# Mutating a minibinder against an Actinomycetota aminopeptidase

The starting design was a helical minibinder of 71 residues, modelled against an aminopeptidase from Actinomycetota. All structures and effects on binding described here were computed, not measured.

Target sequence: MPRTRACRSGTTRTSSSETDLTLSLEGRSASVDAGNSNMPGGEFYYSPVEDSAEGTIAFVEFPAPYLGREVAGIRLRFEGGKVIDASAETEEAFLFELLDQDEGSRRLGELGIGCNPGITQFMKNTLFDEKIDGTIHLALGNGLPHIGGTNQSEIHWDIVKDLRPGGKILLDGEIVQEDGAWRI

Starting binder sequence: MTPAEKAEAERQRKMAEAVANPGKEPGWFQALMEFLVADGDAHGGKRTLREIIELFMSIRREFERQKRAAQ

The binder rested on the target through helices 2 and 3 and the loop between them. From helix 2, Phe29, Met33, Leu36 and Val37 covered a patch that included the target's Val32, Gly42, Phe44 and Cys115. Helix 3 laid Leu49, Ile52, Ile53, Phe56 and Met57 across a surface extending from the target's Leu25 and Tyr46 to Trp182 and Ile184, while its Arg50 and Arg60 formed salt bridges. All mutations below are in the binder.

## 1. p.Met57Arg

Met57, in helix 3, lay against the target's Trp182 and Ile184. Replacing it with arginine was predicted to destabilize the complex greatly. No reliable binding pose emerged, leaving the cause uncertain, and the starting design was retained.

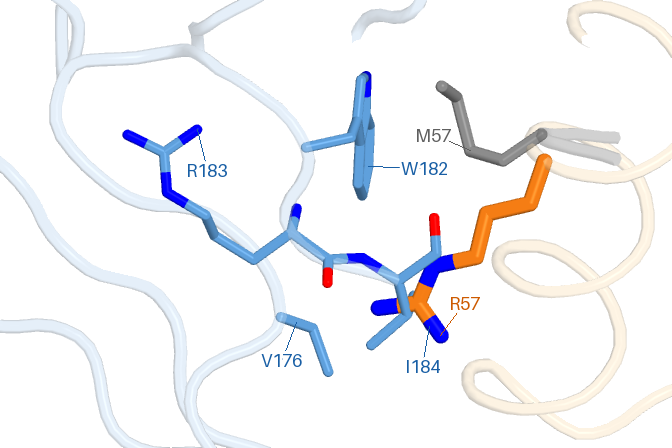
The p.Met57Arg mutant is overlaid on the earlier pose near target Trp182 and Ile184, with the old side chain gray, the new one orange and target residues blue. Each close-up shows one of several predicted models, with close polar atoms joined by dashes; a bond that most other predictions lack is treated as absent in the text.

## 2. p.Arg60Met

Further along helix 3, Arg60 touched the target's Pro117 and formed a salt bridge with Asp133. With methionine here, predicted affinity was much higher, and this mutant became the best design so far.

Met60 gave up those partners and settled against the target's Ile184. Elsewhere, binder Met33 reached target Phe44 and binder Arg50 paired with target Asp172, although some other contacts lapsed. A flexible nonpolar side chain probably suited this site better than a salt bridge, whose benefit can be offset by the cost of stripping water from the charges.

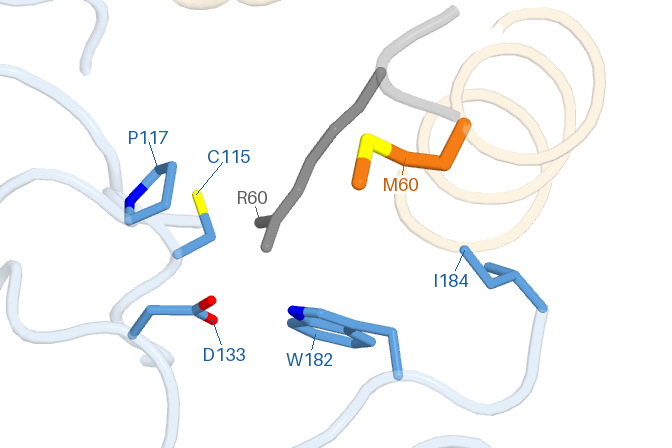
The p.Arg60Met mutation is shown with target Pro117, Asp133 and Ile184.

## 3. p.Met57Arg

In the design carrying Met60, Met57 contacted the target's Val176, Trp182, Arg183 and Ile184. Arginine was introduced again, and predicted affinity was far lower, so it was not kept.

The binder shifted on the target. Arg57 formed a salt bridge with the target's Glu174, hydrogen-bonded to the backbone of Arg183 and still touched Ile184, but left Val176 and Trp182. The polar gains apparently did not compensate in this pose.

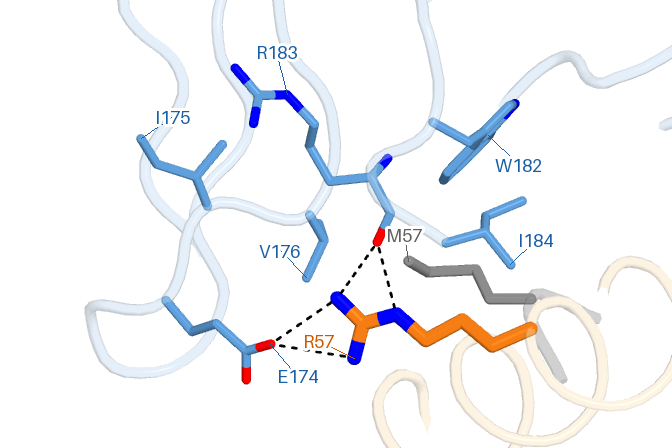
The p.Met57Arg mutation is shown with target Glu174, Val176, Trp182, Arg183 and Ile184.

## 4. p.Gly23Ala/p.Met57Arg

Gly23 sat in a loop with no lasting target contact, while Met57 covered the target's Val176 and Trp182 to Ile184. The pair of mutations was predicted to destabilize the complex severely and was dropped. The binder could not be placed with confidence. Because Arg57 alone had fared poorly, the effect of Ala23 remained unknown.

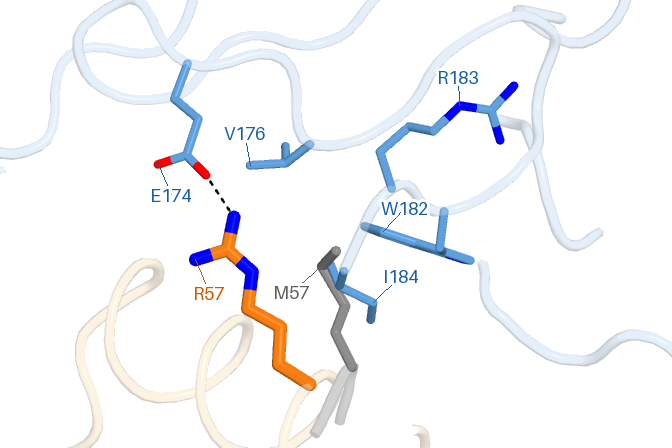
The p.Met57Arg mutation is shown near target Glu174, Val176, Trp182 and Ile184.

## 5. p.Met57Arg/p.Ser58Ala

Here the replacement of Met57, on the same target patch, was joined by a change to its neighbor Ser58, which made no consistent target contact. Predicted affinity was again much lower than for the best design so far. Alanine generally favors helices, but it did not rescue this mutant, whose pose was uncertain.

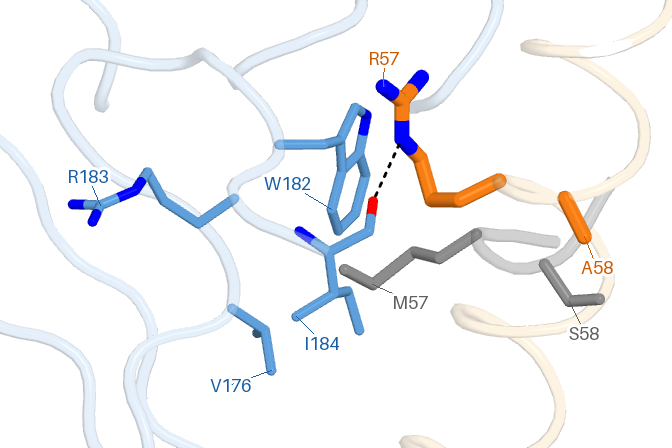
The p.Met57Arg/p.Ser58Ala mutations are shown with target Val176, Trp182, Arg183 and Ile184.

## 6. p.Glu34Asn

Glu34, in helix 2, only grazed the target's Ala34 and Asn36. Asparagine was predicted to destabilize the complex greatly, so glutamate stayed. No dependable pose was found, and such marginal contacts do not explain the loss. Asparagine is a poorer helix former and may have weakened helix 2.

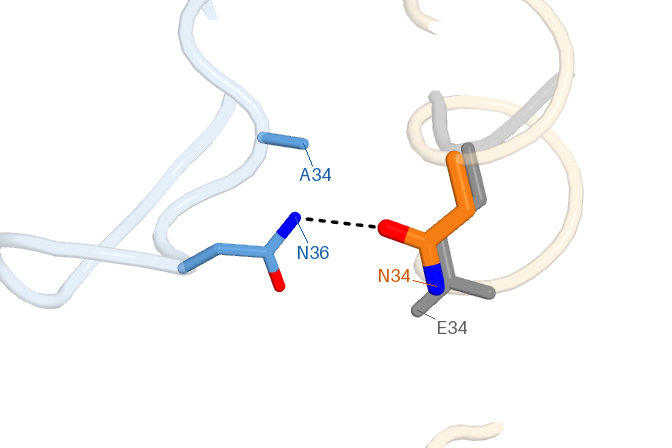
The p.Glu34Asn mutation is shown beside target Ala34 and Asn36.

## 7. p.Gly27His/p.Met57Arg

Gly27, in helix 2, had no stable partner on the target, whereas Met57 lay against the target's Val176 and Trp182 to Ile184. The double mutant had far lower predicted affinity and was set aside. Its placement was unreliable, and any effect of His27 could not be separated from that of Arg57.

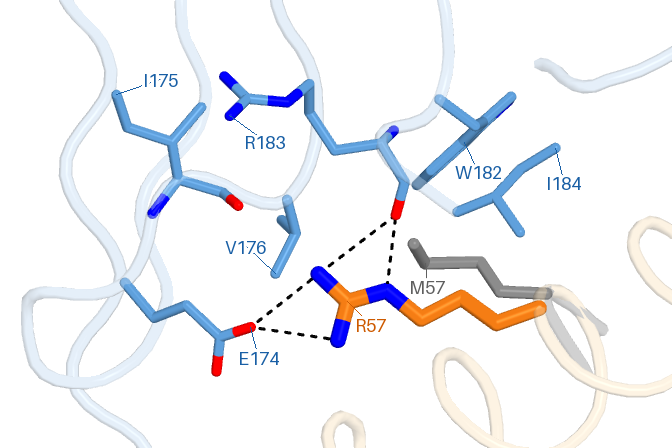
The p.Met57Arg mutation is shown with target Glu174, Val176, Trp182 and Ile184.

## 8. p.Lys46Thr/p.Arg47Phe

In the loop before helix 3, Lys46 brushed the target's Ser29, and Arg47 made a backbone-to-backbone hydrogen bond with the target's Ala30. Changing both was predicted to destabilize the complex severely, and neither mutation was kept.

No convincing pose remained. A backbone bond needs no particular side chain, so the new residues may have altered the loop's shape, but neither could be blamed individually.

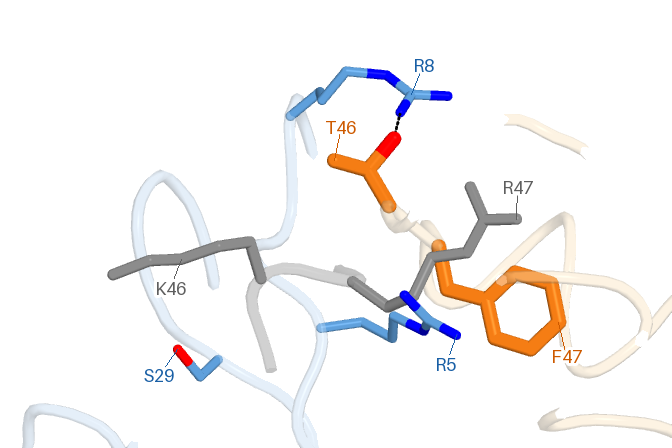
The p.Lys46Thr/p.Arg47Phe mutations are shown with target Arg5, Arg8 and Ser29.

## 9. p.Arg11Tyr/p.Met57Arg

Arg11, in helix 1, made no sustained contact with the target, and Met57 still covered the target's Val176 and Trp182 to Ile184. Together, these mutations were predicted to stabilize the complex greatly. Both were carried forward, with Met60, in the best design so far.

Arg57 paired with the target's Glu174, hydrogen-bonded to the backbone of Arg183 and lay against both Val176 and Ile184. Arginine can serve a mixed site, its carbon chain covering nonpolar groups while its charged tip reaches an acid. Binder Glu64 also reached target Ile184, though binder Glu54 came close to the like-charged target Glu174.

Tyr11 was the only difference from mutant 3, so it mattered in this background, yet it had no steady target contact and the interface does not explain its effect. It may have influenced the binder's own fold. It was never tested without Arg57.

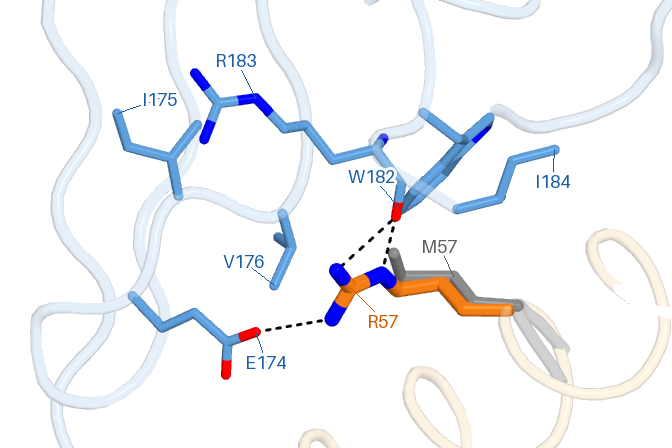
The p.Met57Arg mutation is shown among target Glu174, Val176, Arg183 and Ile184.

## 10. p.Leu49Lys

Leu49, early in helix 3, nestled among the target's Leu25, Ala30, Tyr46 and Ile113. Lysine gave much lower predicted affinity, and leucine was retained.

The pose moved. Lys49 hydrogen-bonded to the backbone of the target's Gly10 and paired with Asp172, but left Ala30 and Ile113. Binder Met33 and Ile53 lost target Phe44 and Trp182, respectively. A charge was probably a poor fit for this hydrophobic pocket, and finding it polar partners seems to have disturbed packing elsewhere.

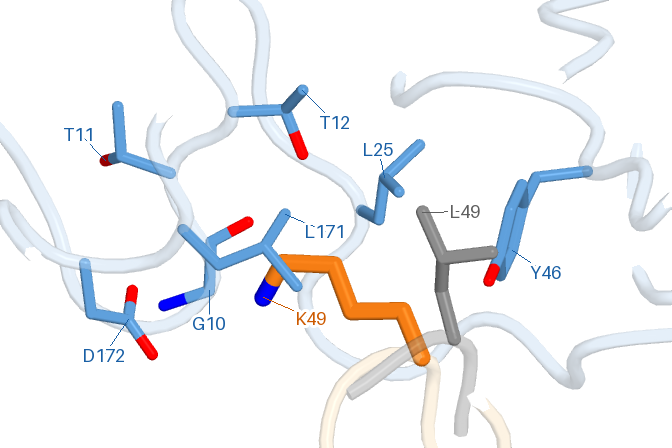
The p.Leu49Lys mutation is shown with target Gly10, Leu25, Tyr46, Leu171 and Asp172.

## 11. p.Glu34Val

Glu34, in glancing contact with the target's Ala34 and Asn36, was next changed to valine. This was predicted to destabilize the complex greatly and was discarded. The pose was again uncertain. Both valine and asparagine remove a charge and favor helices less than glutamate does, so either property could underlie the losses.

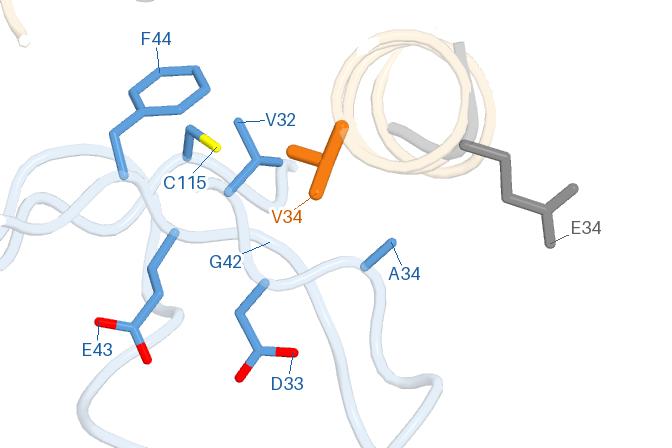
The p.Glu34Val mutant is overlaid on the earlier pose near target Val32, Ala34 and Phe44.

## 12. p.Ala4Leu/p.Lys46Glu

Ala4, in helix 1, had no regular target contact, and Lys46 only skimmed the target's Ser29. Predicted affinity was essentially unchanged, and the mutations were not adopted.

Leu4 gained no steady partner, Glu46 remained marginal, and binder Trp28 lost target Pro117. Tolerance of the reversed charge suggests that the lysine at position 46 was not essential.

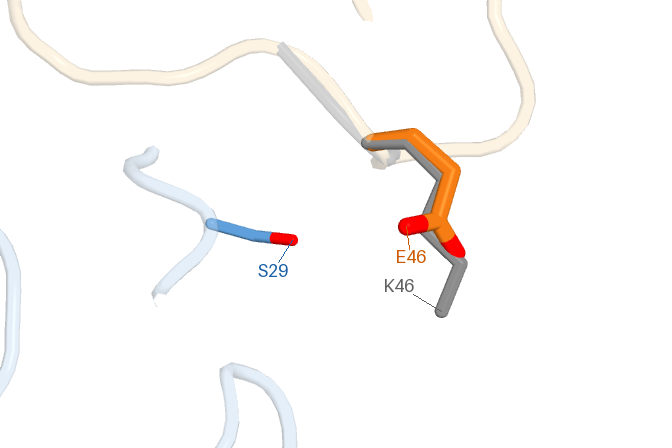
The p.Lys46Glu mutation is shown beside target Ser29.

## 13. p.Val37Ala

Val37, in helix 2, leaned on the target's Val32. Shortening it to alanine made little difference to predicted affinity, and the best design so far stood. Ala37 still reached the same residue, suggesting that a small nonpolar side chain was enough.

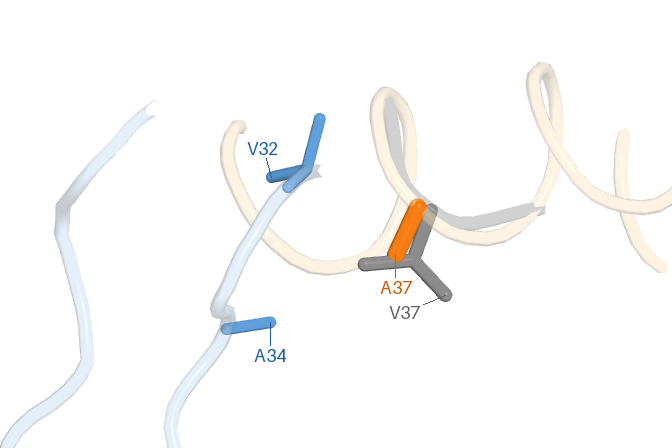
The p.Val37Ala mutation is shown with target Val32 and Ala34.

## 14. p.Arg61Glu

Arg61, in helix 3, rested against the target's Ile184. With glutamate in its place, predicted affinity was lower, so arginine was kept.

Glu61 made no lasting target contact. Other helix 3 residues gained some packing, but binder Arg50 lost its salt bridge to target Asp172, and binder Trp28 and Met33 lost contacts too. The shorter, acidic side chain probably could not cover Ile184, and may have been repelled by the end of the modelled target chain at that residue.

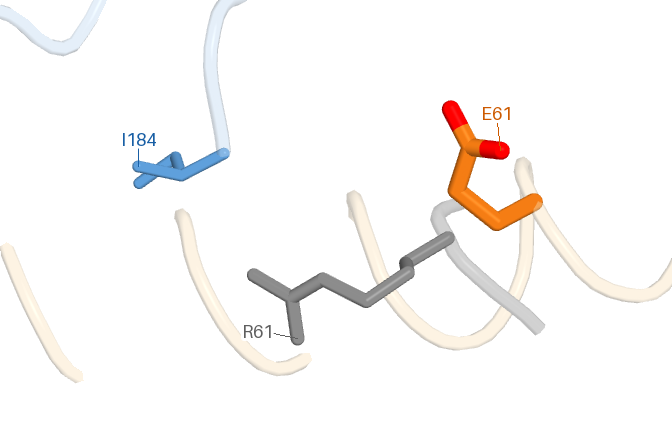
The p.Arg61Glu mutation is shown near target Ile184.

## 15. p.Ile53Leu

Ile53 sat in helix 3 against the target's Phe44, Leu171 and Trp182. Leucine was predicted neither to stabilize nor to destabilize the complex appreciably, and it was not adopted. Leu53 lost Leu171 but kept both aromatic partners, so nonpolar bulk appeared to matter more than exact branching.

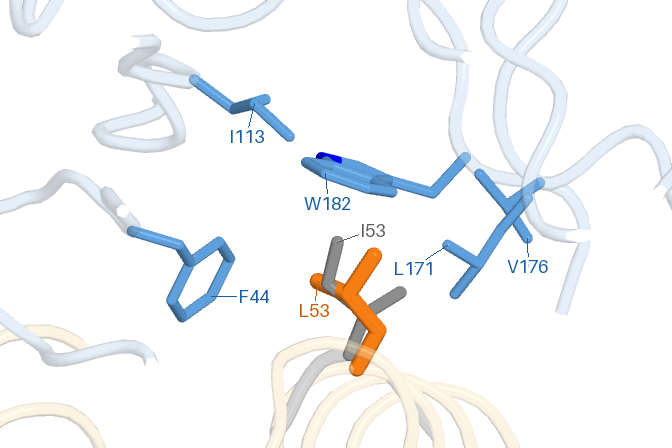
The p.Ile53Leu mutation is shown with target Phe44, Leu171 and Trp182.

## 16. p.Leu49Gln/p.Arg50Met

Leu49 filled the target pocket formed by Leu25, Ala30, Tyr46 and Ile113. Arg50 lay against the target's Leu171, hydrogen-bonded to its backbone and formed salt bridges with Asp172 and Glu174. The double mutation was predicted to destabilize the complex and was not kept.

Gln49 touched the target's Leu25, Tyr46 and Leu171 but left Ala30 and Ile113. Met50 packed against Leu171 and Asp172 without arginine's polar bonds. Either a polar group in the pocket or the missing charge could account for the decline.

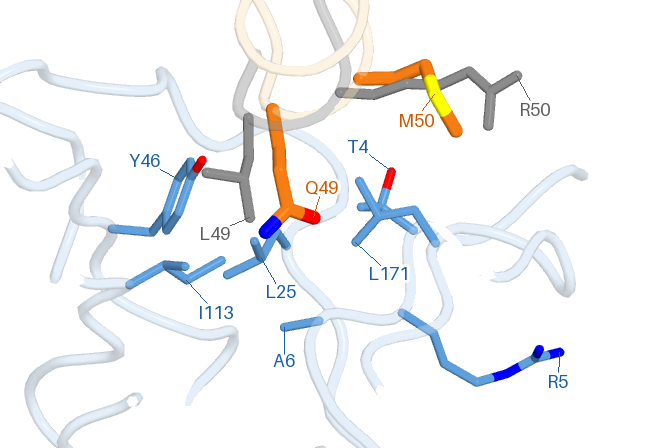
The p.Leu49Gln/p.Arg50Met mutations are shown with target Leu25, Tyr46, Ile113 and Leu171.

## The final design and what the target wants

The best design overall was mutant 9, carrying p.Arg11Tyr/p.Met57Arg/p.Arg60Met. Its interface was modelled with confidence, and its predicted affinity was much higher than that of the starting design.

Final binder sequence: MTPAEKAEAEYQRKMAEAVANPGKEPGWFQALMEFLVADGDAHGGKRTLREIIELFRSIMREFERQKRAAQ

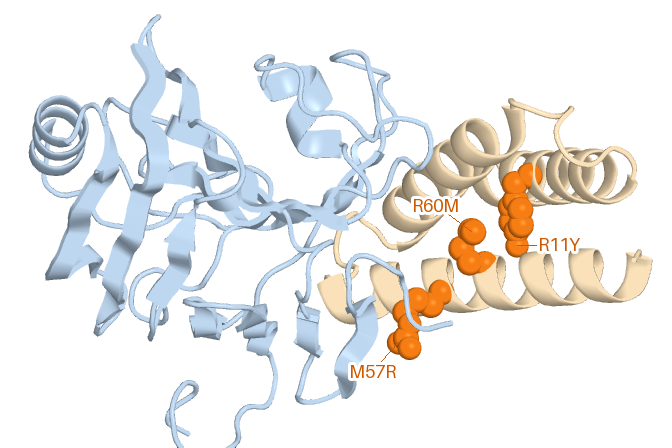
The whole final complex is shown with the target pale blue, the binder pale orange and the side chains that differ from the start as orange spheres.

The predictions favored a hydrophobic center, with binder Phe29, Met33, Leu36, Ile52, Ile53 and Phe56 covering the target surface around Val32, Phe44, Cys115 and Trp182. Of these, only position 53 was varied, and it accepted leucine; nearby position 37 accepted alanine. Leucine was preferred at binder position 49, against target Leu25, Tyr46 and Ile113, and methionine at position 60, against target Ile184.

At the margin, the favored design offered Arg50 and Arg57 to the target's acidic Asp172 and Glu174, and Arg61 to Ile184. Arg57, however, was favored only alongside Tyr11. The predictions argued against burying a charge at position 49, placing an acid at 61, exchanging Glu34 for asparagine or valine, and making the paired changes p.Lys46Thr/p.Arg47Phe or p.Leu49Gln/p.Arg50Met.